# Editing a Nanobody Against a DUF5659 Protein

The target was a DUF5659 domain-containing protein from an Ignavibacteriota bacterium.

Target sequence: MIQQKQFYENKDFYLSAFLMASGLDLVEHRRQGPISVFRFIKNNELINLVDQYYTDSGWVKPMRYSTYIRTLKSILHNALSESKSENYYVKQNQKGNLSRG

Starting nanobody, numbered sequentially: DVQLQASGGGSVQAGGSLRLSCVASQNLSLFKVVGWYRQVPGSQRERVALIINGLIDYAGSVEGRFTISRDNAKNSIYLQMNNLKPEDSAVYYCRAARRPVYWGQGTQVTVSS

All structures, and all gains and losses in binding, were computed rather than measured.

## 1. Mutant V33R/N53F/D57W/R99K

Binder Val33 lay against target Tyr54, which Asn53 grazed. Binder Asp57 touched target Ile47 and formed a salt bridge with Lys42, while binder Arg99 met target Asp56. Relative to the starting design, these edits made a far poorer predicted binder. No reliable pose emerged. Tryptophan could not have supplied the charge pair with Lys42, although any edit might have been responsible.

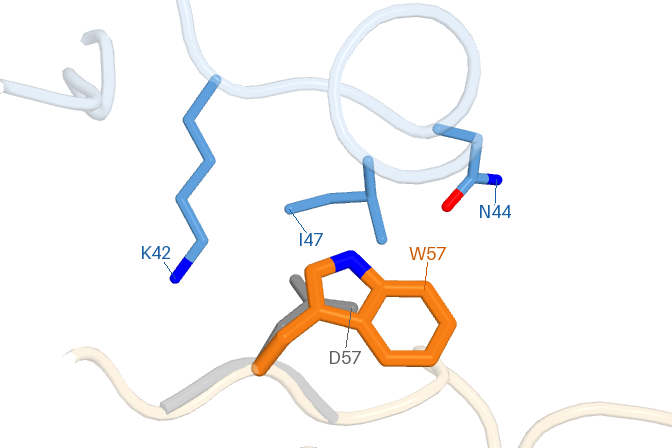
D57W, superimposed on the earlier pose near target Lys42, Asn44 and Ile47, with the old side chain gray, the new one orange and target residues blue. These views use one predicted model apiece and draw its polar contacts as dashes; the description keeps to bonds found in a majority of the models.

## 2. Mutant V33I/N53D/L55W/R98F

Binder Leu55, in CDR2, rested on target Tyr8. Binder Val33 contacted target Tyr54, and Asn53 and Arg98 brushed it. The edits were predicted to make the binder far superior, and this mutant became the working design.

Ile33 now reached target Asp51 as well as Tyr54, and Phe98 settled against Tyr54. Trp55 lay against target Tyr8 and Lys42 and hydrogen-bonded to the Phe7 backbone, which a leucine side chain cannot do. Asp53 made no lasting contact. Fuller packing around the target's tyrosines probably helped, but the credit could not yet be divided.

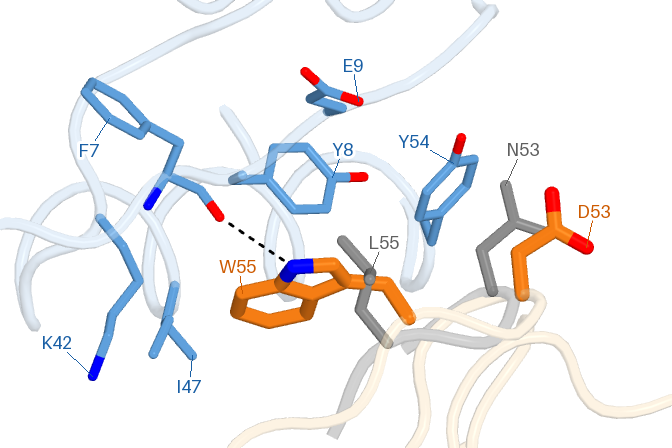
L55W and N53D with target Phe7, Tyr8, Lys42 and Tyr54.

## 3. Mutant K32I/L50I/I52V/F98L

Binder Lys32, Ile52 and Phe98 all adjoined target Tyr54. Ile52 also met target Val50, and binder Leu50 skimmed target Ile47. With these edits, predicted binding weakened sharply, and the complex could not be modelled with confidence. Trimming several neighbors of Tyr54 at once may have left its ring poorly supported.

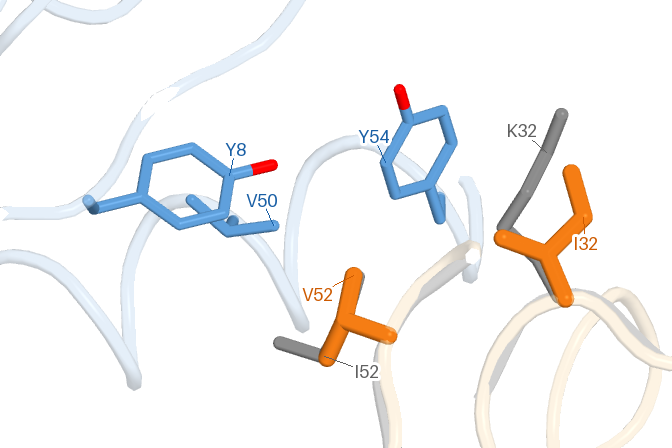
I52V and K32I, overlaid on the earlier pose, with target Tyr8, Val50 and Tyr54.

## 4. Mutant I33F/I52T/D57E/Y58L

Binder Ile33 and Ile52 flanked target Tyr54, binder Asp57 paired with target Lys42, and Tyr58 had no stable contact. All told, the mutant was expected to bind far more weakly. Its placement was uncertain. A bulky ring at 33 and a polar group at 52 might each have disturbed the nonpolar packing.

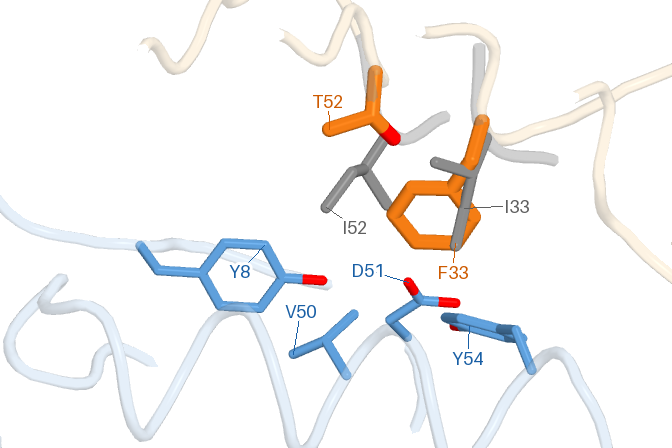
I33F and I52T beside target Val50, Asp51 and Tyr54.

## 5. Mutant R95G/R99Y

In CDR3, binder Arg95 formed a salt bridge with target Asp51, and Arg99 lay along target Thr55 and Asp56. In this mutant, predicted recognition of the target was much poorer, with no dependable pose. Removing positive charge opposite these aspartates was a plausible cause.

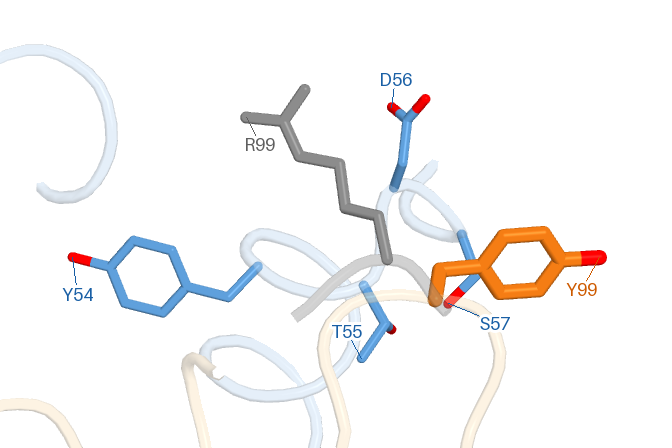
R99Y, placed on the earlier pose, near target Tyr54, Thr55 and Asp56.

## 6. Mutant R95K/R99K

The same binder arginines, facing target Asp51 and Thr55/Asp56, became lysines. Relative to the working design, the edits made a much poorer predicted binder.

Lys95 kept the salt bridge, and Lys99 formed a backbone-to-backbone hydrogen bond with target Tyr54, but binder Asp57 lost its bridge to target Lys42. Charge alone was apparently insufficient. Arginine's reach and broad guanidinium group may have mattered at one or both positions.

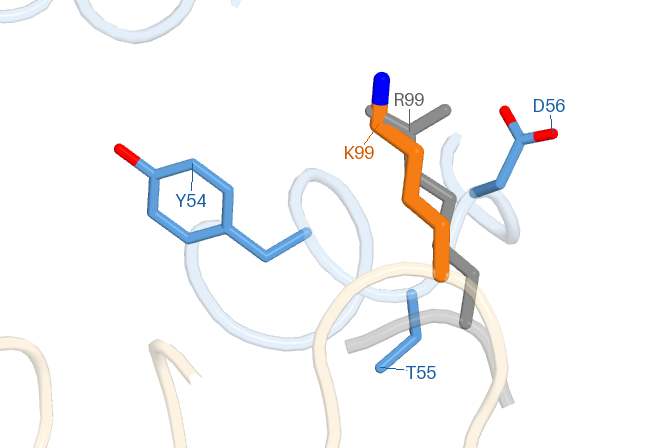
R99K beside target Tyr54, Thr55 and Asp56.

## 7. Mutant K32L/I33W/L50R/Y58R

Binder Lys32 and Ile33 bordered target Tyr54, Leu50 grazed target Ile47, and Tyr58 made no lasting contact. These edits were predicted to leave the binder far inferior to the working design. No credible pose was found. Tryptophan may have crowded position 33, or arginine at 50 may have suited its nonpolar neighbor badly.

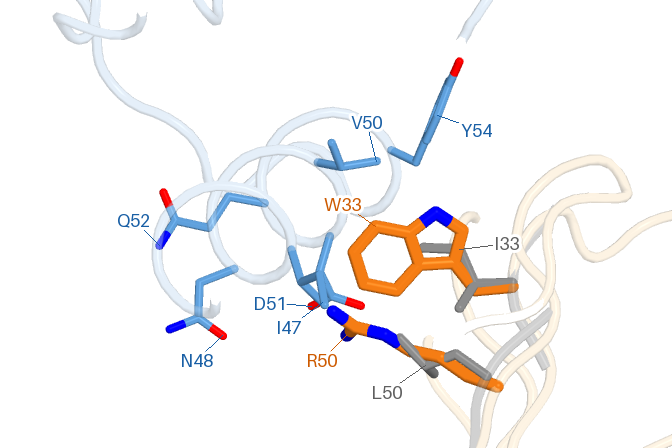
I33W and L50R, superimposed on the earlier pose, with target Ile47, Val50, Asp51 and Tyr54.

## 8. Mutant L30I

Binder Leu30, in CDR1, had no steady contact with the target. With L30I, predicted binding improved, and the edit entered the working design. Ile30 also stayed clear of the target, so contacts did not explain the gain. Its branching may have influenced the loop's shape.

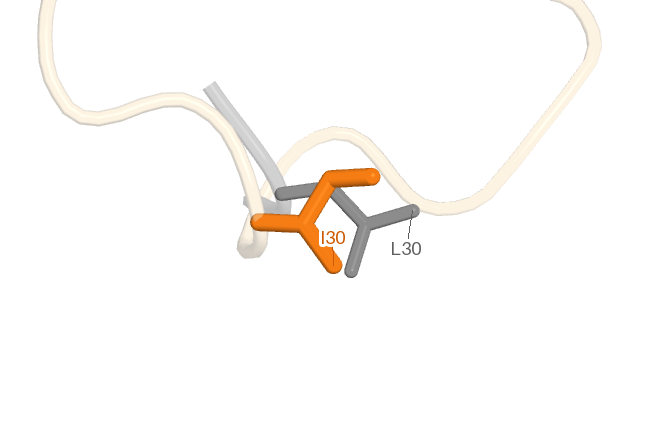
L30I, with no target residue near enough to be shown.

## 9. Mutant I33F

Binder Ile33 fitted against Asp51 and Tyr54 on a target helix. The mutant was expected to bind far more weakly than the working design. Phe33 retained both partners and added target Val50, so touching more of the target was no guarantee of improvement. The rigid ring was probably too large or awkwardly shaped for the space.

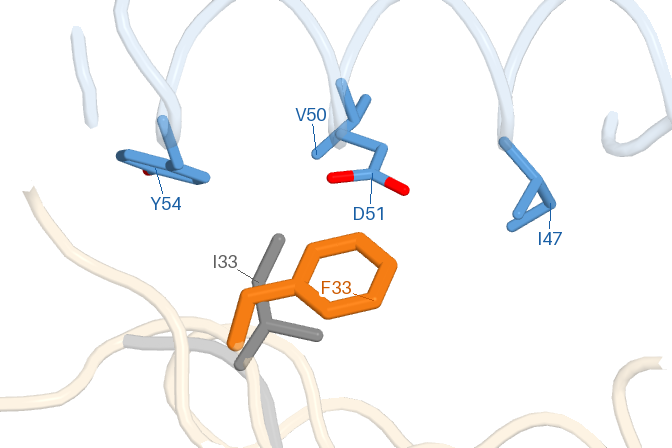
I33F among target Ile47, Val50, Asp51 and Tyr54.

## 10. Mutant K32R/I52N

Binder Lys32 touched target Tyr54, and binder Ile52 covered target Val50 and Tyr54. In this mutant, computed recognition was far poorer, and the binder could not be reliably positioned. Asparagine's polar amide likely suited that nonpolar patch badly, although K32R could also have contributed.

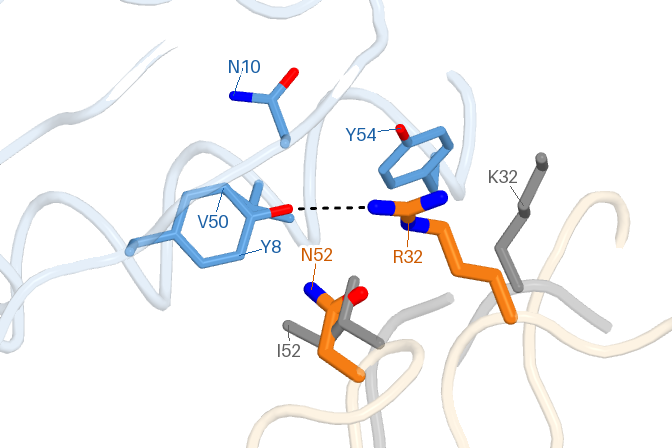
I52N and K32R near target Tyr8, Val50 and Tyr54.

## 11. Mutant I33W/I52L/W55V/P100Q

Binder Ile33 and Ile52 contacted target Tyr54, Trp55 bonded to the target's Phe7 backbone, and Pro100 had no stable partner. Relative to the working design, the edits made a far poorer predicted binder.

Trp33 kept only target Asp51, and Leu52 met target Tyr8 and Val50, so both had left Tyr54. Val55 retained only Tyr8, and Gln100 found no partner. Target Ile47 lost binder Arg47 and gained Asp57. Losing both Tyr54 packing and the hydrogen bond probably outweighed the new contacts.

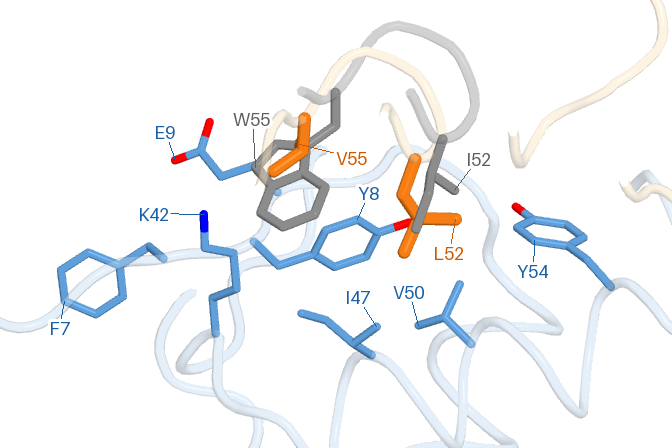
W55V and I52L with target Phe7, Tyr8, Lys42, Val50 and Tyr54.

## 12. Mutant I33V

This edit removed one carbon from binder Ile33, which touched target Asp51 and Tyr54. It was predicted to make the binder far inferior to the working design.

Val33 reached only Tyr54. Elsewhere, binder Trp55 lost its hydrogen bond to target Phe7, binder Asp57 shifted its packing from target Lys42 to Ile47, and binder Arg99 picked up target Asp56. Isoleucine's extra carbon seemed to help seat the whole nanobody.

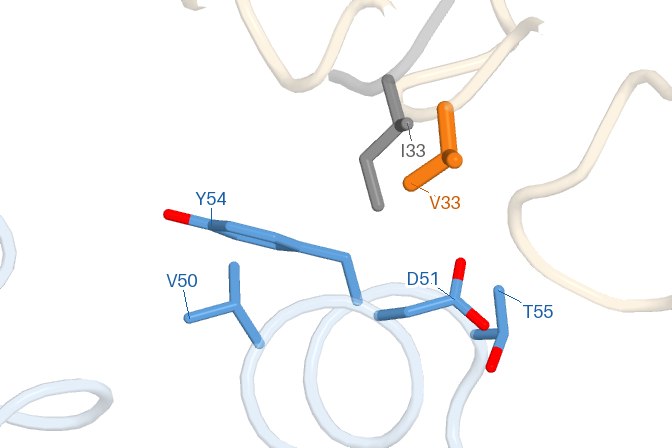
I33V beside target Val50, Asp51, Tyr54 and Thr55.

## 13. Mutant P100R/V101P

In CDR3, binder Pro100 made no lasting contact, and Val101 leaned on target Thr55. With these edits, predicted binding improved, and both joined the working design. Arg100 and Pro101 only brushed Thr55, so contacts offered little explanation. Moving the proline may have favored a suitable loop shape, or the added positive charge may have complemented the target's aspartates.

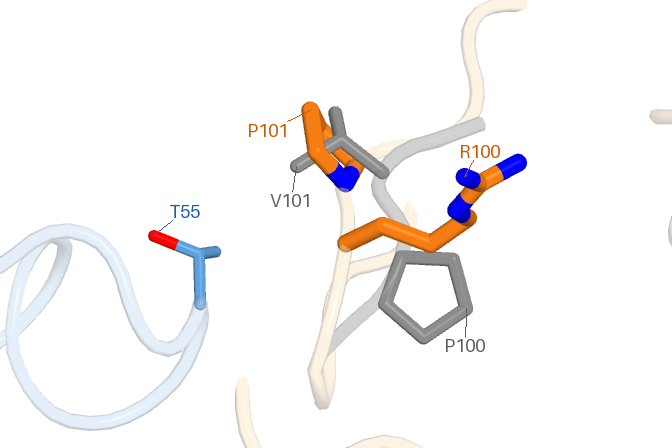
V101P and P100R next to target Thr55.

## 14. Mutant R95G/R100S

Binder Arg95 paired with target Asp51, while Arg100 skimmed target Thr55. All told, the mutant was expected to bind much more weakly, and it had no trustworthy pose. Glycine's inability to form the salt bridge was a likely cause, though R95G again came with another edit.

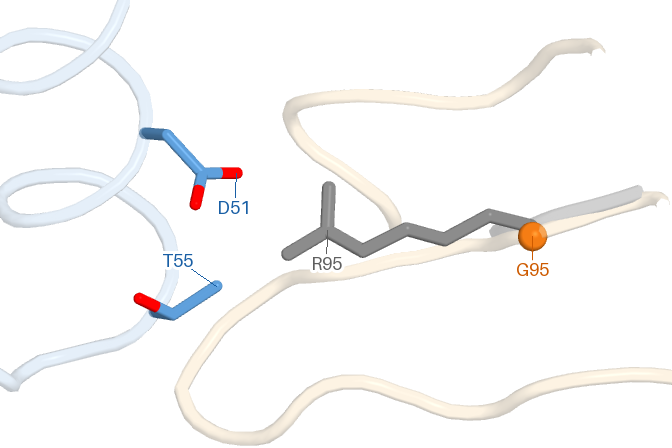
R95G, overlaid on the earlier pose, with target Asp51 and Thr55.

## 15. Mutant I33L/R95Y/A97Y/R100N

Binder Ile33 and Arg95 both engaged target Asp51, with Ile33 also on Tyr54. Binder Ala97 and Arg100 grazed target Thr55. Predicted recognition was far poorer in this mutant, and its orientation remained unresolved. Losing the charge at 95 or altering the shape at 33 might have sufficed.

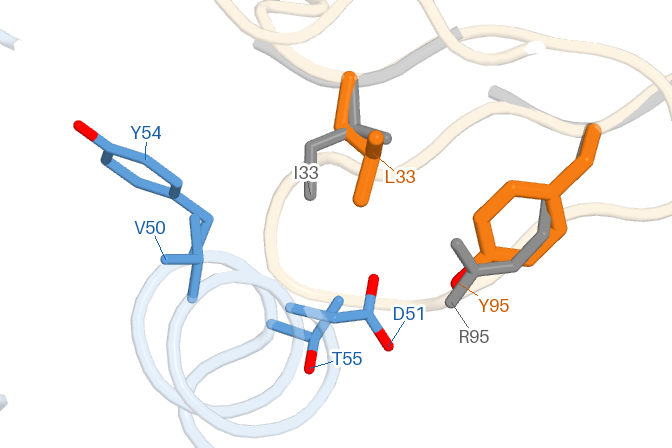
I33L and R95Y, placed on the earlier pose, near target Val50, Asp51, Tyr54 and Thr55.

## 16. Mutant F98G

Binder Phe98 rested against target Tyr54. Relative to the working design, F98G made a poorer predicted binder. Gly98 only brushed target Tyr54 and Thr55, and a backbone hydrogen bond that binder Arg99 had by then formed with Tyr54 disappeared. The ring probably supplied packing, and flexible glycine may also have loosened CDR3.

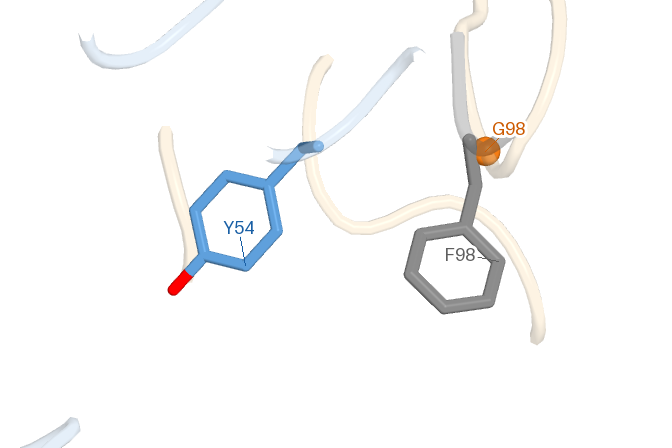
F98G beside target Tyr54.

## 17. Mutant I33V/W55L/R100D/P101V

Binder Ile33 touched target Asp51 and Tyr54, Trp55 bonded to target Phe7, and Arg100 and Pro101 grazed target Thr55. The edits were predicted to make the binder inferior to the working design.

Val33 lost Asp51, Leu55 kept target Tyr8 and Lys42 without the hydrogen bond, and Asp100 had no steady partner. However, Val101 pressed against Thr55, binder Ile56 gained a backbone hydrogen bond to target Lys42, and binder Asp57 met target Ile47. These gains may explain why the decline was milder than with I33V alone.

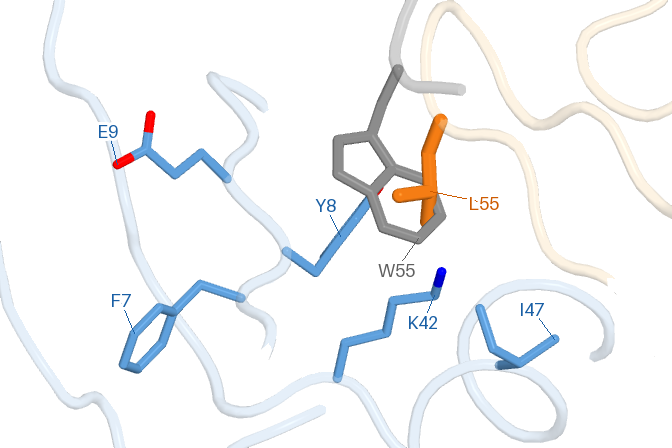
W55L with target Phe7, Tyr8, Glu9, Lys42 and Ile47.

## What the Target Wanted

Mutant 13 was the best design, carrying L30I, V33I, N53D, L55W, R98F, P100R and V101P. It was predicted to bind far better than the starting nanobody, through a confidently modelled interface.

Final sequence: DVQLQASGGGSVQAGGSLRLSCVASQNLSIFKIVGWYRQVPGSQRERVALIIDGWIDYAGSVEGRFTISRDNAKNSIYLQMNNLKPEDSAVYYCRAAFRRPYWGQGTQVTVSS

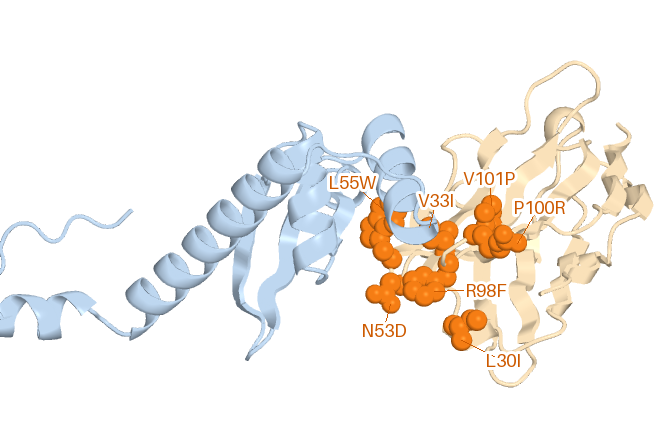
The final complex, with the target pale blue, the binder pale orange and side chains that differ from the start as orange spheres.

The predictions favored close packing around target Tyr54, supplied by binder Lys32, Ile33, Ile52 and Phe98 and joined by a backbone hydrogen bond from Arg99. Single edits gave the firmest evidence: position 33 preferred isoleucine to both smaller valine and larger phenylalanine, and position 98 preferred phenylalanine to glycine.

Evidence from combined edits was less certain. It favored nonpolar Ile52 against target Val50, Trp55 against target Tyr8 and the Phe7 backbone, and salt bridges from binder Arg95 to target Asp51 and from binder Asp57 to target Lys42. Framework Arg47 contacted target Ile47 but was never varied. Binder Ile30 and the Arg100/Pro101 pair helped with little or no direct contact.

The predictions argued against resizing residue 33, stripping the ring from 98, placing polar groups at 52, shrinking 55, and replacing the arginines at 95 and 99, even with a pair of lysines.